Shaping a nanobody against a LysR family protein

The target was a regulatory helix-turn-helix protein of the LysR family from Thermoactinomycetaceae, possibly just one domain of it.

Target sequence: MEIYQLRYFLTIVKCKNFTKAAKQLHITQPALSKQMKCLEEEMRQKLLLRTRKGVQLTPEGKLLKKHAETILMEVEKVNQYIKKESV

Starting nanobody, numbered sequentially along the chain: QVQLVESGGGLVQPGGSLRLSCAASGSIDSLDFMGWYRQAPGEQRESVASMLSDDNIYYADSVKGRFTISRDNAKNTVALQMNSLKPEDTAVYYCHARQFGYLGTEPYWGQGTQVTVSS

Computed backbone of the complex, before any changes:
């Protein structure tokens, strides 16, 4: 599981649409879809369901969303402590 | 291209309150992290508060319990409610945002608004 996959996953969750998420991320929709398939295969769980009403989270997807947000917040904290700007 | 505009700074007595607001404009699809930094003269810029979601909020230890960050995604705004202000809170406050991208995050900064806490 890679940090960029978590950014991609959360972007899909926010946009509720693979095409919109791919545009924000500046990647192709097939590349984004492939990365989400790789993530689901690694987790051995479905995380995202594509429906006519848009993208929905499975129960496992909701769990990942919570932890992915926590992980990315910790990355942000590390960046703040190391990338000091006033020196 | 995203532009961030802060408002709500000013002069206040110790123990007082201020509310800072930041509006995002320009070419926005969606911002991911939104927050506030501050810098006093001769000091390093420090993160004050940062928000990814309602359940994932960071506060610097020096402001916990006194400051509250909130955002309105429909209006692309973030606010900082500052209560129980102390002279040590005196600084230029900067709105900050980050957007998830291919290789990392894209940062955006406002121009800053002065907050002065003095008797």
């Amino acid at each position: 599981m890679e940090i960029y996959q978590l950014r991609y996953f959360l972007t899909i969750v926010k946009c509720k649409n693979f095409t919109k998420a791919a545009k924000q991320l500046h990647i192709t929709q097939p590349a984004l879809s492939k990365q989400m398939k790789c993530l689901e295969e690694e987790m051995r769980q479905k995380l995202l369901l594509r429906t006519r009403k848009g993208v929905q989270l499975t129960p496992e997807g909701k769990l990942l969303k919570k932890h992915a947000e926590t992980i990315l917040m910790e990355v942000e904290k590390v960046n703040q402590y190391i990338k000091k700007e006033s020196v | 291209q995203v532009q961030l505009v802060e408002s709500g700074g000013g002069l206040v007595q110790p123990g007082g309150s201020l509310r800072l607001s930041c509006a995002a404009s320009g070419s926005i699809d969606s911002l991911d992290f939104m927050g506030w930094y501050r810098q006093a003269p001769g000091e390093q810029r420090e993160s004050v508060a940062s928000m990814l979601s309602d359940d994932n909020i960071y506060y610097a230890d020096s402001v916990k319990g006194r400051f509250t960050i909130s955002r309105d995604n429909a209006k692309n705004t973030v606010a900082l409610q500052m209560n129980s202000l102390k002279p040590e809170d005196t600084a230029v406050y900067y709105c900050h945002a980050r957007q998830f991208g291919y290789l990392g995050t894209e940062p955006y900064w406002g121009q800053g608004t002065q907050v002065t806490v003095s008797s």

All structures and binding effects here came from computation, not measurement.

We began with L52I in the binder's CDR2, where leucine rested against target E69. The predicted outcome was a large loss. The variant could not be placed reliably on the target, leaving no contacts to explain it.

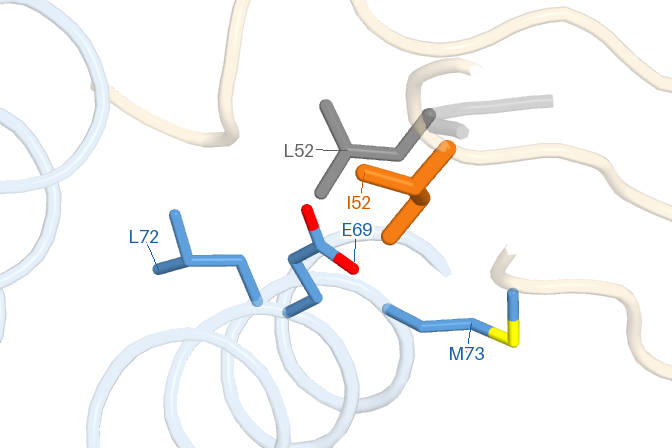
L52I near target E69, L72 and M73, with the old side chain gray, the new one orange and target residues blue. Only one of the repeated predictions is pictured each time, with dashes for its possible hydrogen bonds; the description keeps to bonds found in a majority of the models.

Round two tried R98G/Y102W in CDR3. The arginine had formed a salt bridge with target E76, while the tyrosine touched target I27 and hydrogen-bonded through its backbone to R7, Y8 and L25. The predicted verdict was neutral, and the parent sequence stayed. Both positions lost nearly all contact, but the binder shifted, and new contacts with target K66, M73 and K77 may have compensated.

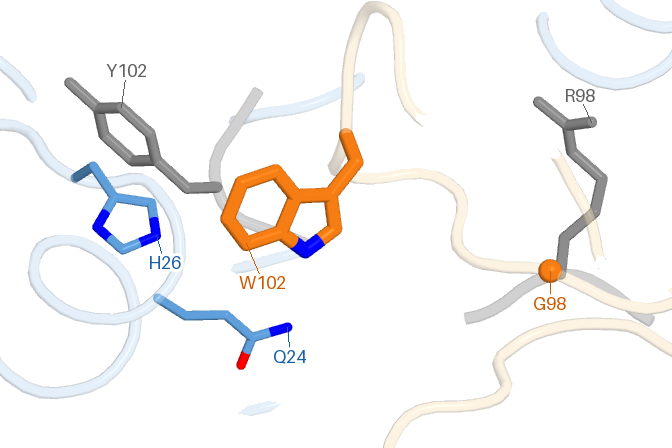
R98G/Y102W near target Q24 and H26, with the old binder laid onto the new pose.

Next came N56T/G101I. Binder N56 had hydrogen-bonded to target E69 and T70, and the G101 backbone to target R7. Modelled engagement waned sharply. No dependable pose emerged, and neither substitution could be blamed individually.

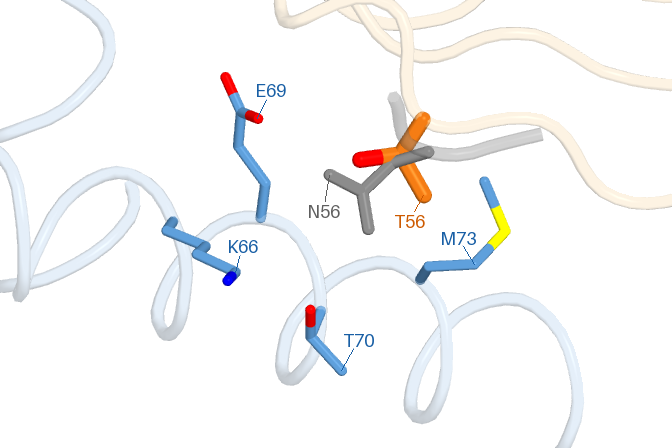
N56T near target K66, E69, T70 and M73, with the variant laid onto the earlier design's pose.

Round four combined L52I/L103R, replacing the leucine against target E69 and a CDR3 leucine that grazed target R7. The variant was predicted to be the stronger binder and became the parent sequence. I52 reached target M73 as well as E69, and the binder's F100 backbone bonded to target Q24. Since L52I had failed alone, the arginine apparently mattered, although its faint contact with R7 did not explain how.

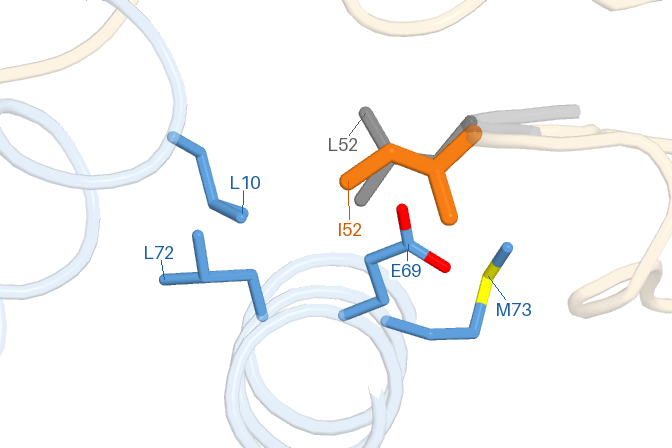
L52I near target L10, E69, L72 and M73.

Then came S30E/F100Q. The backbone of S30, in CDR1, had bonded to target K14, and F100 lay against target R7, L10 and L72 besides bonding to Q24. The computed result was a heavy loss, with no trustworthy pose. Putting a polar amide against two leucines was a plausible cause, though the glutamate may have contributed.

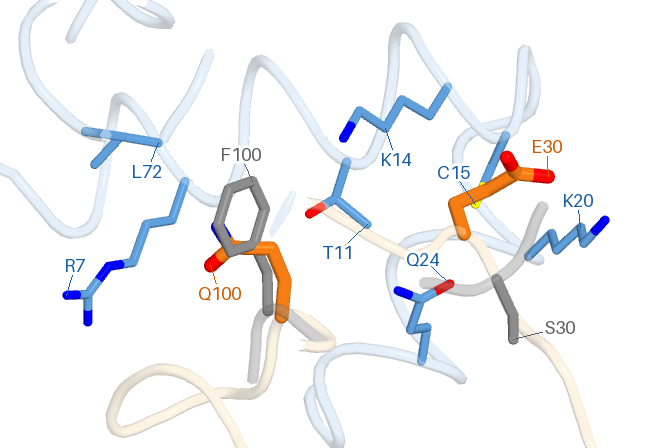
S30E/F100Q near target R7, T11, K14, Q24 and L72.

In Y58F/G104I, the binder gave up a tyrosine lying on target M73 and K77 and a glycine whose backbone bonded to target R7. This was predicted to destabilize binding. F58 kept both contacts, but I104 lost the bond, and other contacts with target K14 and Q24 disappeared. A branched side chain may have strained the loop at 104, though that was not tested separately.

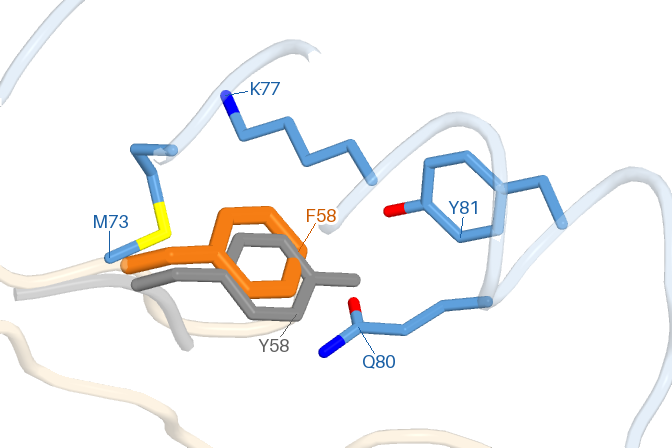
Y58F near target M73, K77, Q80 and Y81.

Round seven tried N56S/F100Y. The asparagine had touched target E69 and bonded to T70, and the phenylalanine sat against target R7, L10 and L72. Predicted engagement weakened. S56 bonded to E69 instead of T70, while Y100 lost L10 and the backbone bond to target Q24. The added hydroxyl perhaps suited that greasy patch poorly, though the serine could share the blame.

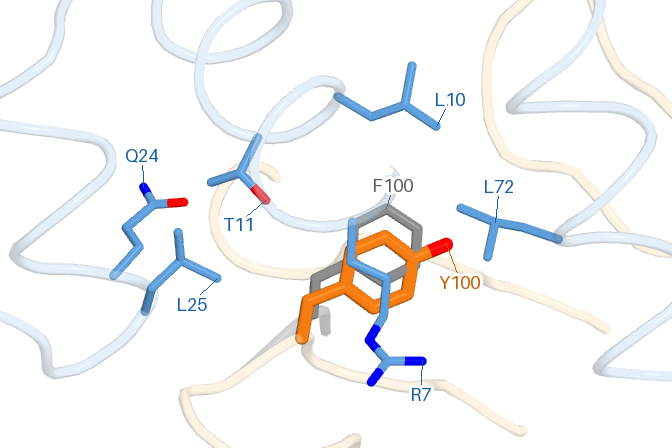
F100Y near target R7, L10, L25 and L72.

G101I then returned alone, replacing the glycine whose backbone bonded to target R7. The variant was expected to bind more tightly than the parent sequence and was carried forward. I101 traded that bond for contact with target H26, and binder Y102 settled against target Y8. The added nonpolar contact probably outweighed the lost hydrogen bonds, at least in this background.

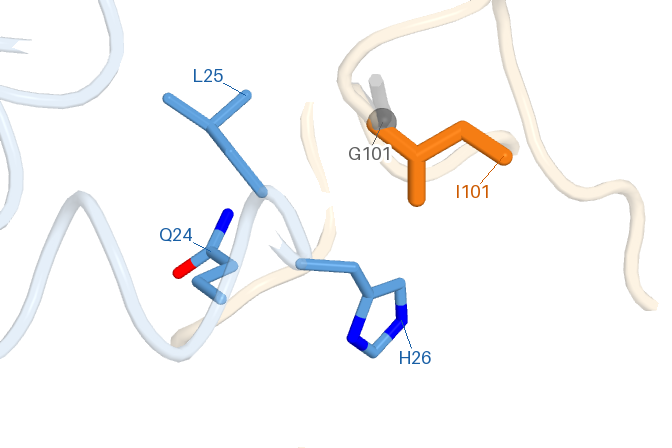
G101I near target Q24, L25 and H26.

Round nine paired S50N/F100H. Binder S50 only brushed target M73 and Q80, while F100 still covered target R7, L10 and L72. The prediction was a large loss, without a credible pose. S50N was never isolated, but a more polar residue at 100 had again accompanied a setback, suggesting a need for hydrophobic surface there.

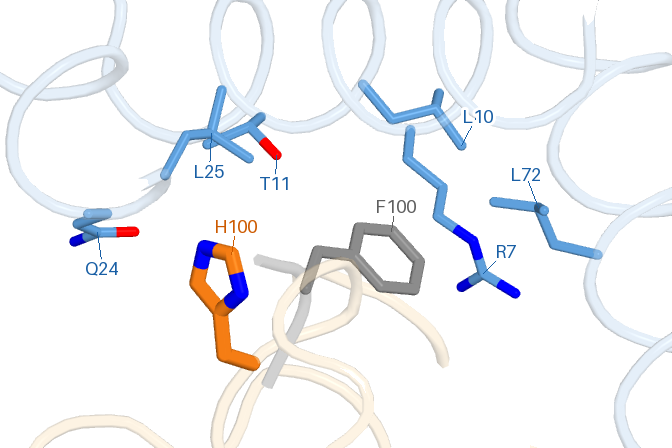
F100H near target R7, L10, L25 and L72.

D55E lengthened a CDR2 aspartate that had no lasting target contact. The computed verdict was neutral, and it was not kept. E55 came near the like charge of target E69, a repulsion possibly offset by new framework contacts with target K84 and V87.

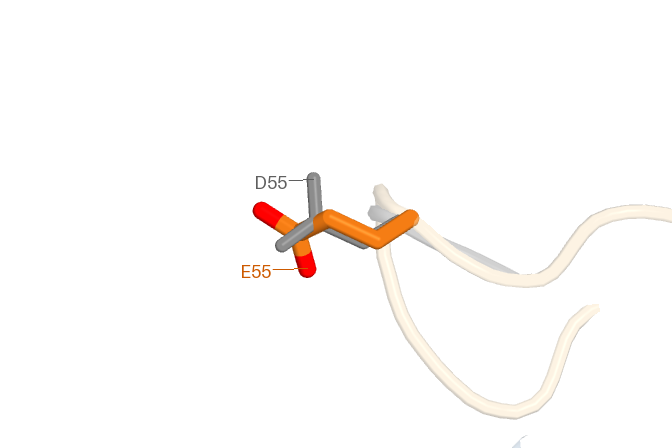
D55E, with no target residue close enough to be drawn.

Round eleven tested R98K/Y102G. Binder R98 paired with target E76, and Y102 touched target Y8, H26 and I27, with backbone bonds to Y8 and L25. Modelled engagement intensified, giving a new parent sequence. K98 formed salt bridges with both E76 and E85 of the target, and G102 kept both backbone bonds. The ring thus seemed dispensable, and the extra charge pairing may have helped, though neither substitution was tried alone.

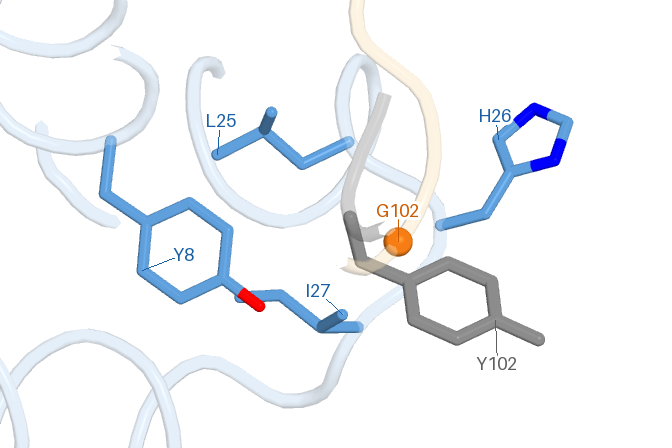
Y102G near target Y8, L25, H26 and I27.

S30V replaced a binder serine that now leaned on target Q24. The variant was predicted to bind about equally well and was set aside. Valine touched target K14 instead, apparently exchanging one modest contact for another.

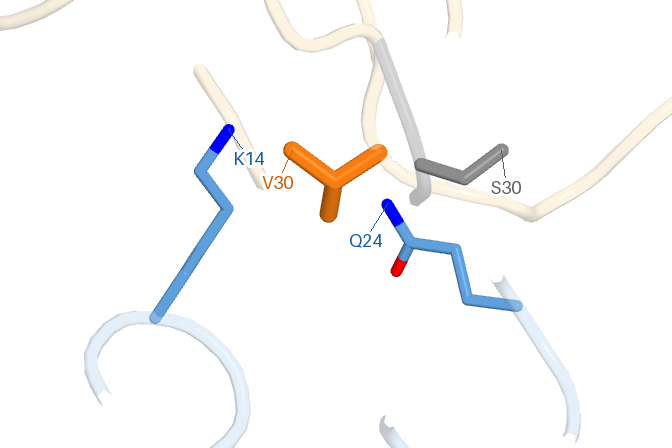
S30V near target K14 and Q24.

Next was F33Y/N56T. In CDR1, F33 lay across target L72, M73 and E76, while binder N56 touched target E69 and bonded to T70. The predicted outcome was a steep loss. The pose shifted, Y33 lost L72, and T56 bonded to E69 instead of T70. A hydroxyl may have been hard to accommodate where the ring met the target helix, but the pairing left that uncertain.

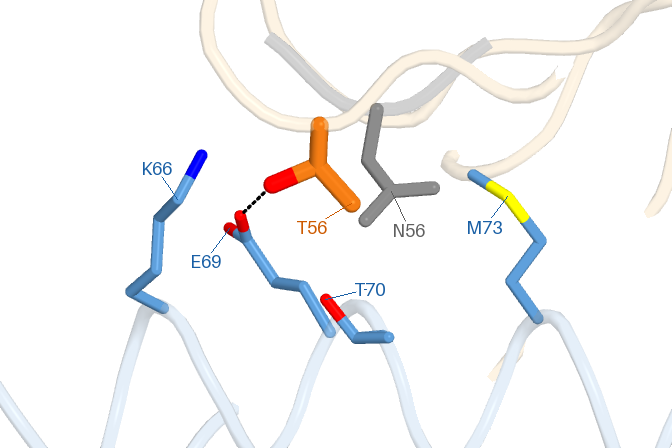
N56T near target K66, E69, T70 and M73.

Round fourteen tried N56T/F100W, replacing that same asparagine and a phenylalanine now touching target R7 and L72. The pair was predicted to stabilize binding and became the parent sequence. T56 bonded to target E69 and touched M73, W100 regained target L10, and binder D32 bonded to target Q24. The larger ring probably filled the hydrophobic patch better. Threonine, present in two earlier failures, was evidently acceptable in this company.

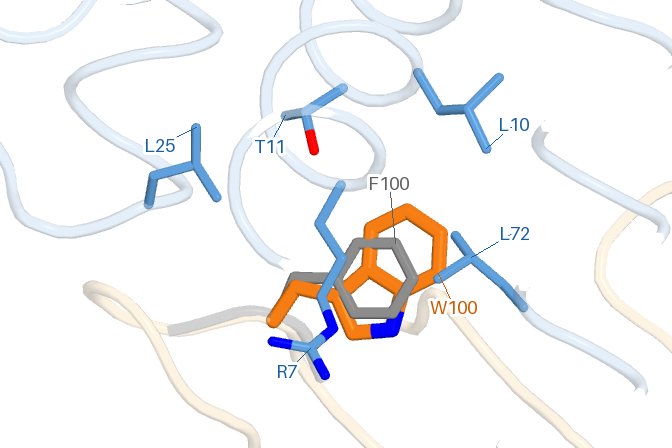
F100W near target R7, L10, L25 and L72.

F33W enlarged the binder ring resting on target M73 and E76. Computed engagement declined, so phenylalanine stayed. Tryptophan touched the same two residues, so the contacts did not explain the drop, although space may have been tight.

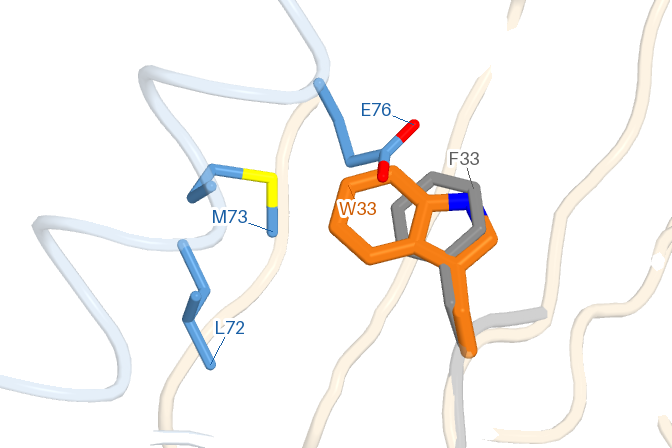
F33W near target L72, M73 and E76.

S30F replaced a binder serine that by now only skimmed target K14 and Q24. The variant was predicted to be about as good as the parent sequence, which was retained. F30 touched target K14, C15 and Q24 and made a backbone bond to Q24, but binder D29 and D32 each lost a hydrogen bond, probably cancelling the benefit.

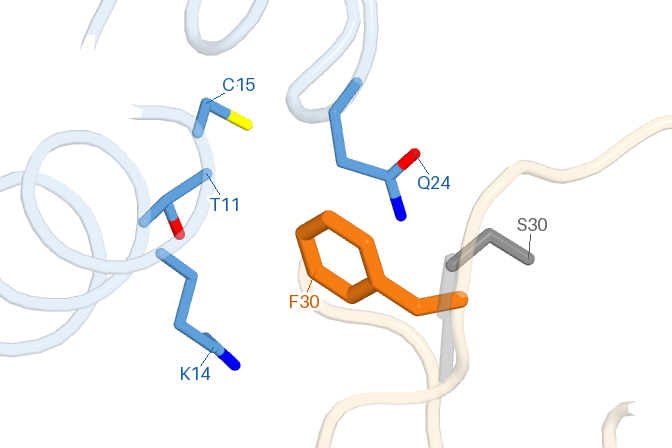
S30F near target K14, C15 and Q24.

Round seventeen tested F33Y/S50Y, where binder F33 lay on target M73 and E76 and S50 hardly reached M73. The modelled result was a large loss. Y50 took up contact with both target residues, while Y33 kept only E76. The two rings may have competed for one surface, and tyrosine at 33 had now featured in two severe setbacks.

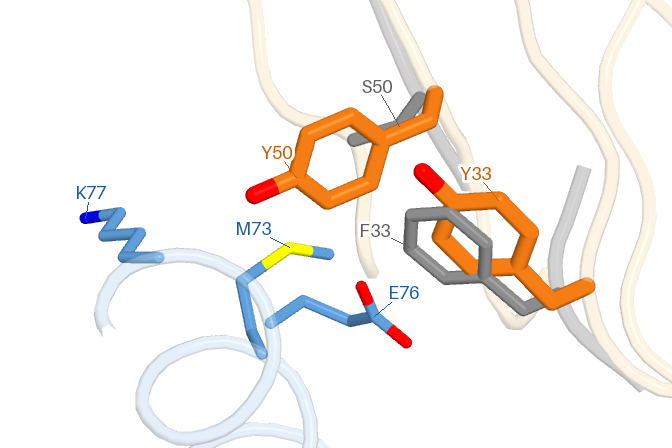
F33Y/S50Y near target M73, E76 and K77.

The best design came from round fourteen and carried L52I/N56T/R98K/F100W/G101I/Y102G/L103R. It was predicted to bind far better than the starting nanobody, with a confidently modelled interface.

Final sequence: QVQLVESGGGLVQPGGSLRLSCAASGSIDSLDFMGWYRQAPGEQRESVASMISDDTIYYADSVKGRFTISRDNAKNTVALQMNSLKPEDTAVYYCHAKQWIGRGTEPYWGQGTQVTVSS

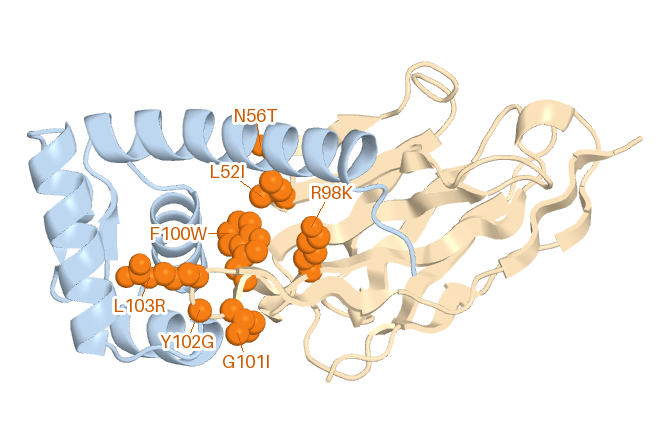
The whole final complex, with the target pale blue, the binder pale orange and side chains that differ from the start as orange spheres.

So what did the predictions favor against this target? Along the target helix from E69 to K77, they favored nonpolar cover of M73 by binder F33, I52, T56 and Y58, with hydrogen bonds from binder S53 and T56 to target E69. Positive charge at binder 98 complemented target E76 and E85, while binder D32 paired with target K14 and framework Y37 bonded to target Q80.

In CDR3, they favored a large hydrophobic ring at 100 against target R7, L10 and L72, and isoleucine at 101 against target H26. Glycine sufficed at 102, where the backbone bonded to target Y8 and L25, and arginine at 103 ultimately reached target Y4. Extra bulk at binder 30 or 55 brought no predicted gain. The things to avoid were larger rings at 33 and, judging only from paired substitutions, glutamine, histidine or tyrosine at 100, replacements for S50, and isoleucine at 104. Finally, the predictions favored judging substitutions in context, since L52I, N56T and G101I each appeared in a severe failure before joining the best design.